Client: The target is Ssu72, the RNA polymerase II subunit A C-terminal domain phosphatase from Schizosaccharomyces pombe: MAPKTNLQISVICASNQNRSMEAHNVLKNAGYQVDSFGTGSAVRLPGPSIDKPNIYQFGYPYDEIYKELEAQDSRLYTANGLLKMLDRNRRIKRAPCRWQDQDSIYNIVITCEERCYDAICEDLYRRGETLNRPVYLINVDIKDNHEEASVGGKAILDLVNKLTEAQDKLEELFPSIMADFQSNHPKLPVLYTIHFF

The starting nanobody, numbered sequentially along its chain, is: QVQLVESGGGMVQPGGSLRLSCAASGFSVSSYDMSWVRRAPGKGPEWVSTILEIGDVTYYADSVKGRFTISRDNAKNTLYLQMNSLKPEDTALYYCARAYYDDDDEYVYDHWGQGTQVTVSS

In silico complex, binder last:
């Protein structure tokens, strides 16, 4: 299937599990070229008790995480929605990926919380900004639960549709697009800048 | 300013029920892990229950499992602890606390309420 646009899009959360993968799924199904990443030090998922979280390294396959949690306690991880989430994730890509572990270039980067936004900025400074390639870095504050991730994913799709409609006028129209988006989504705090690779 | 204010404590007979509330301001209770911790007379703090931000996953200490239920109401920005089948051993000062994983992946409580007293006696 031919891509809807030449724009390269990245969606980011902490663990590349819930918020970024919901947005990835929605954008991919709409025909966009999208990658997703996490910015945290590890993949962190709820475990059987507060003192026993399930922690994985980035790069460990979603299918393997799914199988491990299913074997550990199928009832728990069905009830809390993790198996459904991991099943969705493994159909999209092999493994959660860490932003800082790769050097790909994007036109648009959308983060789901301010800590992720800051981590992207810090990493772009680390890369040296030597390519002089602009990127629209946008944070949309989305709470890390299944319901809010779903609502946030639809909002991100709305945003990307509007950014894509601007075509070659994106630089000119970007501030007005963001103002309209914030106006239409008053409960989703938005922060943005133009950064460089 | 982040504030947590507990209420709903009181005296109750064994087998009775109470519902504790924790009114939050300065942040959304849905954006953080939230916990109840209690301190019985002459003892250190004891973790009671946690509700996670992700998935609204709940955890309970073995001593209260099946009797207590943690929940939150995002519209009222309030955390609850429903306490059923109360025992004299449940007598304590009950605190709500906000939690998160810090930059070093340490699980920390950064804000606490002042506590509400629960007394279970004949």
């Amino acid at each position: 299937m031919a891509p809807k646009t030449n724009l390269q899009i990245s969606v980011i959360c902490a663990s590349n599990q819930n918020r970024s993968m919901e947005a990835h799924n929605v954008l991919k199904n709409a025909g966009y070229q999208v990658d997703s990443f996490g910015t945290g030090s590890a993949v962190r998922l709820p475990g059987p008790s507060i003192d026993k979280p399930n922690i994985y390294q980035f790069g460990y396959p979603y299918d393997e995480i799914y199988k491990e949690l299913e074997a550990q306690d199928s009832r728990l991880y069905t009830a809390n929605g993790l198996l459904k989430m991991l099943d969705r994730n493994r159909r999209i890509k092999r493994a959660p990926c860490r932003w800082q572990d790769q050097d790909s270039i994007y036109n648009i980067v959308i983060t789901c919380e301010e800590r992720c936004y800051d981590a992207i900025c810090e990493d772009l400074y680390r890369r040296g900004e030597t390519l002089n390639r602009p990127v629209y870095l946008i944070n949309v504050d989305i709470k890390d639960n299944h319901e809010e991730a779903s609502v946030g994913g639809k909002a991100i799709l709305d945003l990307v549709n509007k950014l894509t409609e601007a075509q070659d006028k994106l630089e000119e129209l970007f501030p007005s697009i963001m103002a309209d988006f914030q106006s239409n989504h008053p409960k989703l705090p938005v922060l943005y800048t133009i950064h460089f690779f | 300013q982040v504030q947590l204010v507990e209420s709903g404590g009181g005296m109750v007979q064994p087998g009775g029920s109470l519902r504790l509330s924790c009114a939050a301001s300065g942040f959304s209770v849905s954006s953080y892990d939230m916990s109840w911790v209690r301190r019985a007379p002459g003892k250190g703090p004891e973790w009671v229950s946690t509700i996670l931000e992700i998935g609204d996953v709940t955890y309970y200490a073995d001593s209260v499992k099946g009797r207590f239920t943690i929940s939150r109401d995002n519209a009222k920005n309030t955390l609850y602890l429903q306490m059923n089948s109360l025992k004299p051993e449940d007598t304590a000062l009950y605190y709500c606390a906000r939690a998160y994983y810090d930059d070093d992946d340490e699980y920390v409580y950064d804000h606490w309420g002042q506590g509400t007293q629960v007394t279970v006696s004949s």

Consultant: All structures and binding changes here are computational predictions, not experimental observations.

Client: Is the design with D to N at position 105 worse at binding than the start?

Consultant: No, it is predicted to be equally poor. The mutation removes a negative charge from CDR3, but neither design can be placed reliably on the target, so there are no contacts to compare. The starting sequence stays.

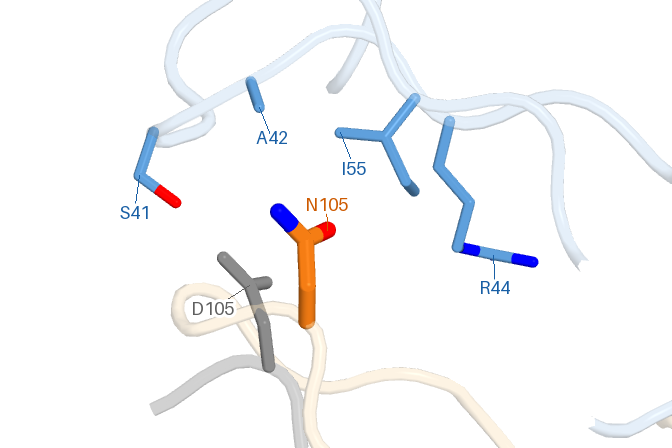
D to N at position 105, with the old side chain gray, the new one orange, and target residues S41, A42, R44 and I55 blue. Throughout, dashed lines are the polar contacts of just the one model drawn; the description keeps to bonds found in a majority of the models.

Client: What happens if we go with I to F at position 54 and G to L at position 55?

Consultant: Predicted binding improves greatly, making this the best design so far. The nanobody now has a well-defined position on the target. In CDR2, F54 nestles against the target's Q17, L45, P46, L82, M85 and D144, a largely hydrophobic patch that suits an aromatic ring. The binder's L55 rests against target N145, and its backbone hydrogen-bonds to that of target D144. The mutations arrive together, so neither gets sole credit.

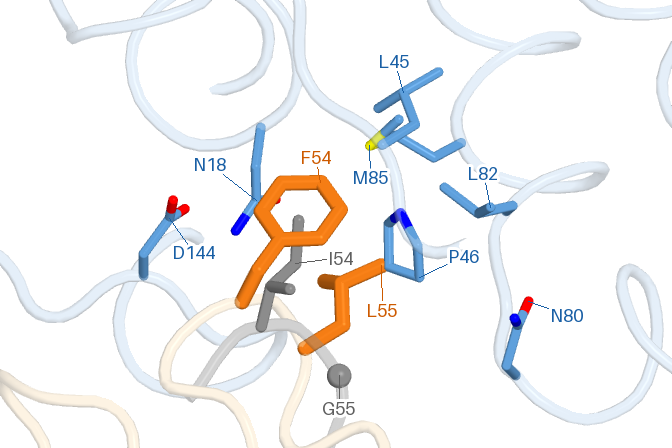
I to F at position 54 and G to L at position 55, with target residues including L45, P46, L82, M85 and D144.

Client: If we swap in V to N at position 57, does the binder hold on any differently?

Consultant: Yes, its predicted hold weakens, so V57 stays. This CDR2 valine lies against the target's P46 and N80. Asparagine keeps those contacts and adds hydrogen bonds to the side chain and backbone of N80. These may not repay the cost of stripping water from a polar amide.

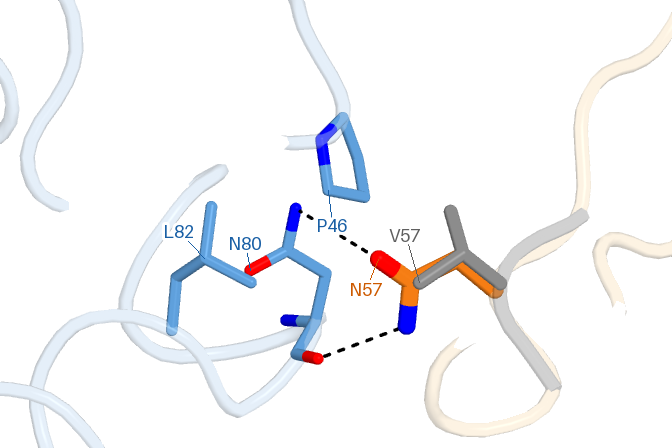
V to N at position 57, with target P46, N80 and L82.

Client: Do S to W at position 28 and Y to E at position 101 make this a weaker binder?

Consultant: Yes, weaker in the prediction, and neither is kept. In CDR1, S28 hydrogen-bonds to target K143, whereas tryptophan simply leans on it. In CDR3, Y101 lies against target R44 and has a backbone hydrogen bond with target R115; glutamate trades these for a salt bridge to R44. An exposed charge pair may be worth less than the ring's packing, but either mutation could be responsible.

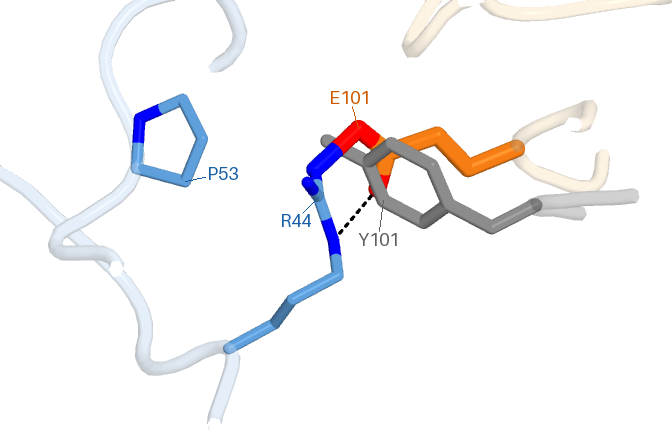
Y to E at position 101, with target R44 and P53.

Client: What would you expect from F to G at position 54 with D to I at position 105?

Consultant: Expect much weaker binding, so both are dropped. The model no longer finds a dependable binding arrangement. Glycine has no side chain to fill the hydrophobic patch, and isoleucine cannot reproduce D105's salt bridge to target R44 or its hydrogen bond to target S41. Either loss could contribute.

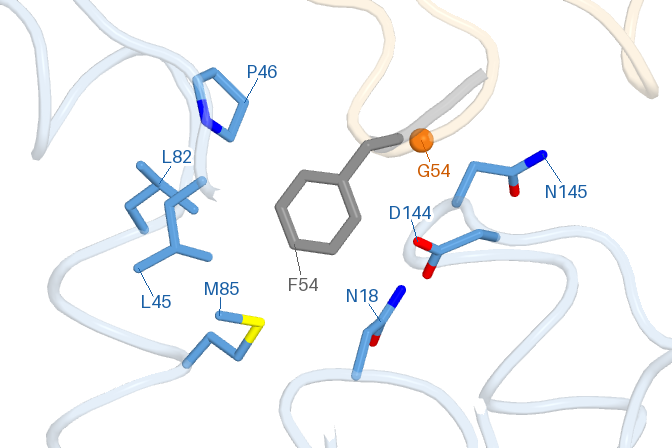
F to G at position 54, with target residues including L45, P46, L82 and M85.

Client: Is L to K at position 55 worse for binding than the best design so far?

Consultant: Yes, it is predicted to be far worse, and L55 stays. Lysine preserves the backbone hydrogen bond with target D144, but leaves the target's N145 for G81 and M85, while the binder's F54 loses touch with target Q17. A charged side chain may be costly so close to the hydrophobic patch.

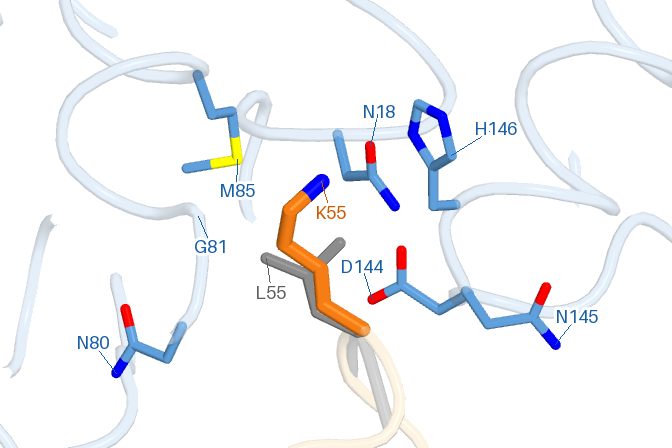
L to K at position 55, with target residues including G81, M85, D144 and N145.

Client: And what happens with L to S at position 55?

Consultant: Modelled binding gets much weaker, so leucine stays again. Serine also keeps the backbone bond to target D144, which is evidently not enough. Its side chain does not pack against target N145, and the binder's F54 shifts from the target's Q17 and L45 toward N18 and H146. Leucine's nonpolar bulk may help seat its neighbor.

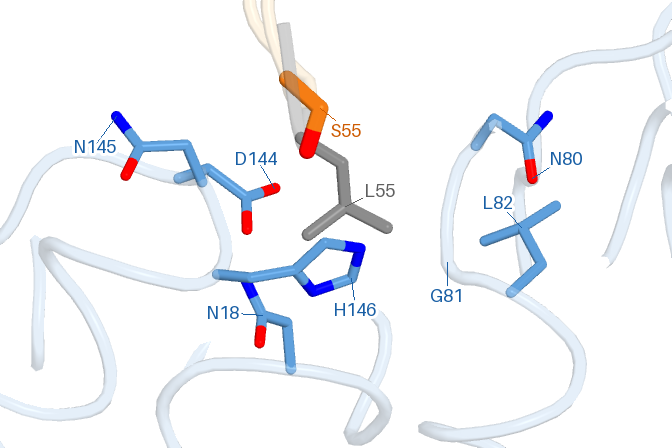
L to S at position 55, with target residues including N18, D144, N145 and H146.

Client: With V to L at position 29 and F to G at position 54, does the binder hold on any differently?

Consultant: Yes, its predicted hold is far weaker, with no trustworthy placement on the target, and neither mutation is kept. V29 in CDR1 has no consistent target contact, whereas F54 covers the hydrophobic patch. Both designs with G54 lose their placement, which points toward the missing ring, although neither isolates that mutation.

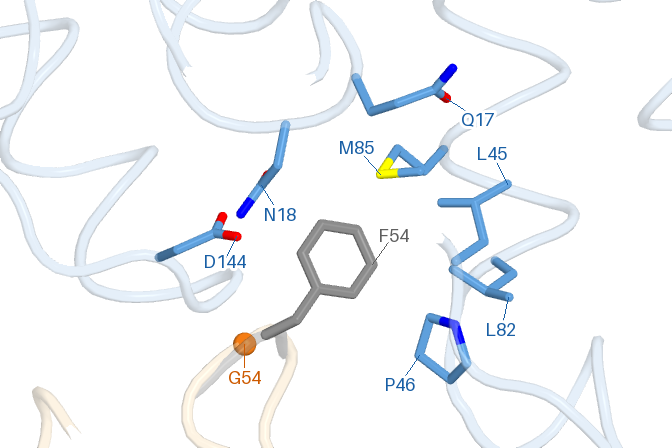
F to G at position 54, with target residues including Q17, L45, P46, L82 and M85.

Client: Does F to L at position 54 make this a weaker binder?

Consultant: No, computed binding is about the same, and with no clear gain F54 stays. Leucine reaches less of the patch but still touches the target's P46 and M85. Elsewhere, the binder's E53 gains a salt bridge with target R19. A smaller hydrophobic side chain may suffice, or the new contacts may compensate.

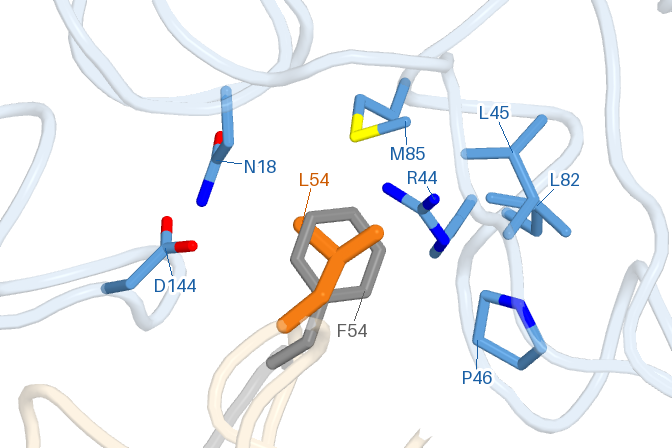
F to L at position 54, with target residues including L45, P46, L82 and M85.

Client: What would you expect if E to K at position 106 were applied?

Consultant: Expect stronger binding, probably; this becomes the best design so far. Neither residue makes a lasting target contact from this CDR3 position, so direct contacts do not explain the gain. Elsewhere, binder Y59 meets target P48, binder Y101 hydrogen-bonds to the backbone of target I50, and binder D105 exchanges its hydrogen bond to target S41 for contact with target I55. The charge reversal may act through loop shape or longer-range electrostatics.

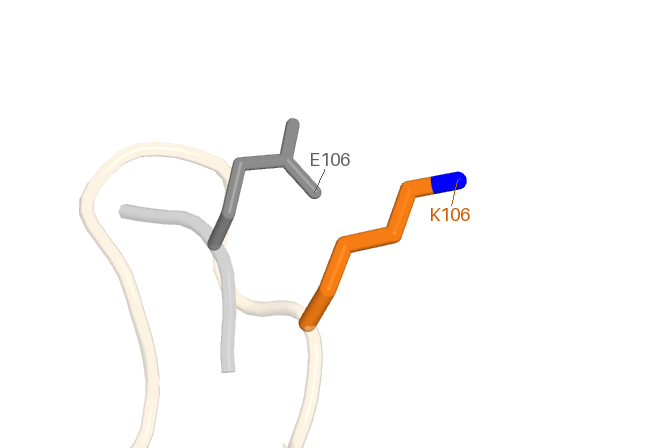
E to K at position 106, with no target residue near enough to be drawn.

Client: Is the design with L to Y at position 55 and V to F at position 57 worse at binding than that one?

Consultant: Yes, far worse by prediction, so both are discarded. Tyrosine keeps leucine's contacts with the target's N18, D144 and N145, adds a hydrogen bond to N18, and spreads onto G81, M85 and H146. Phenylalanine extends beyond valine's partners, target P46 and N80, to L76. Meanwhile, the binder's F54 loses target Q17 and L45. One or both larger rings may push CDR2 out of its favored fit, despite touching more of the target.

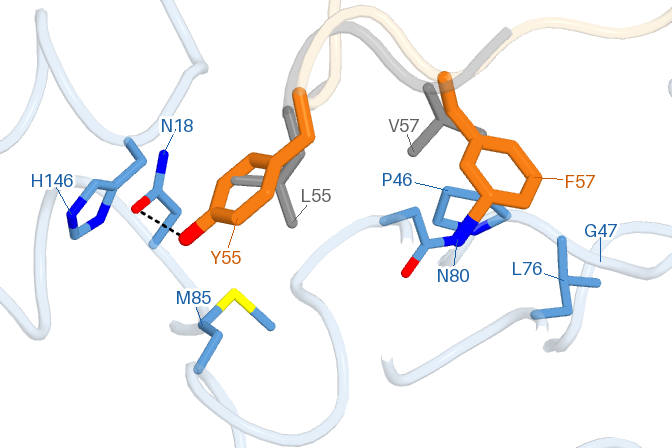
L to Y at position 55 and V to F at position 57, with target residues including N18, P46, L76, N80 and M85.

Client: What happens if we go with E to N at position 53 and D to W at position 105?

Consultant: Predicted binding gets weaker, and neither is carried forward. In CDR2, E53 sits against the similarly charged target D144; asparagine removes that repulsion but only grazes D144 and N145. Tryptophan lies across the target's A42, R44 and I55, but gives up aspartate's salt bridge to R44. The lost bridge is a plausible cause, though so is the looser contact at position 53.

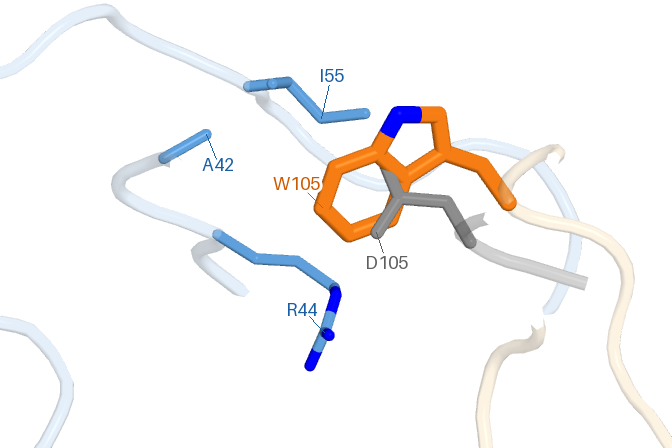
D to W at position 105, with target A42, R44 and I55.

Client: If we swap in Y to F at position 107, does the binder hold on any differently?

Consultant: Yes, it is predicted to hold on better, and this is now the best design so far. Either ring rests on target I50 from this CDR3 position, so the contacts do not explain the difference. Perhaps shedding the hydroxyl makes a better match for that nonpolar side chain.

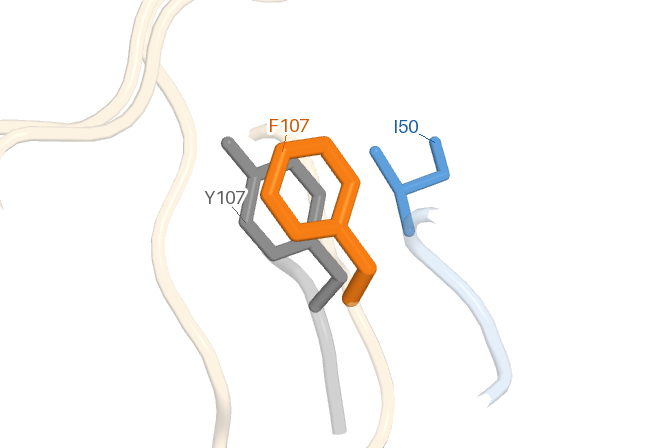
Y to F at position 107, with target I50.

Client: Does S to Q at position 31 weaken binding?

Consultant: No, modelled binding is roughly unchanged, so S31 stays. This CDR1 serine hydrogen-bonds to target K143. The longer glutamine lies along K143 and bonds to target D141 instead, apparently an even trade.

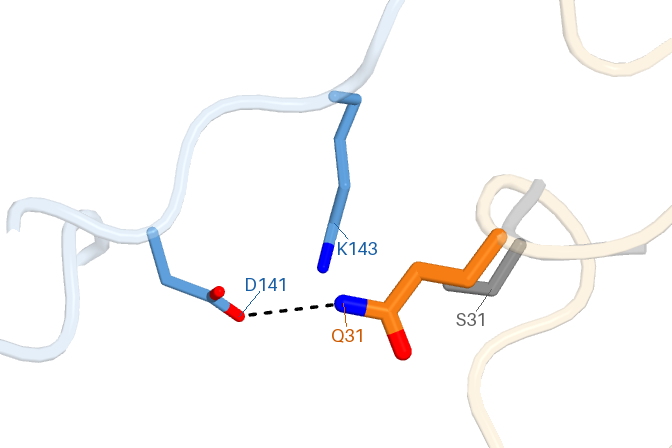
S to Q at position 31, with target D141 and K143.

Client: Which design is best overall?

Consultant: The one combining I to F at position 54, G to L at position 55, E to K at position 106 and Y to F at position 107. It has a confidently modelled interface and is predicted to bind far better than the start. Its sequence is: QVQLVESGGGMVQPGGSLRLSCAASGFSVSSYDMSWVRRAPGKGPEWVSTILEFLDVTYYADSVKGRFTISRDNAKNTLYLQMNSLKPEDTALYYCARAYYDDDDKFVYDHWGQGTQVTVSS

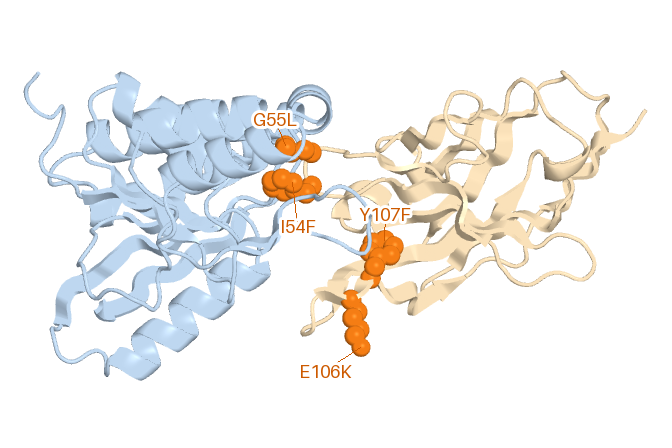
The whole final complex, with the target pale blue, the binder pale orange, and side chains that differ from the start as orange spheres.

Client: So what does this target want from a binder?

Consultant: The predictions favor a hydrophobic CDR2 with well-matched side chain sizes. That means phenylalanine or leucine at position 54 against target P46 and M85, leucine at 55 with its backbone paired to target D144, and valine at 57 beside target P46 and N80.

The target's I50 is another focus, surrounded by the binder's W47, T50, Y59, Y101 and F107, and phenylalanine is favored over tyrosine at 107. The predictions also prefer lysine to glutamate at 106. Keeping the binder's aromatic Y101 and acidic D105 beside target R44 looks sensible, though that evidence comes from paired mutations.

They argue against lysine or serine at 55, asparagine at 57, aromatic rings at 55 and 57 together, and probably glycine at 54. In this loop, a snug nonpolar fit appears to matter more than extra hydrogen bonds or added bulk.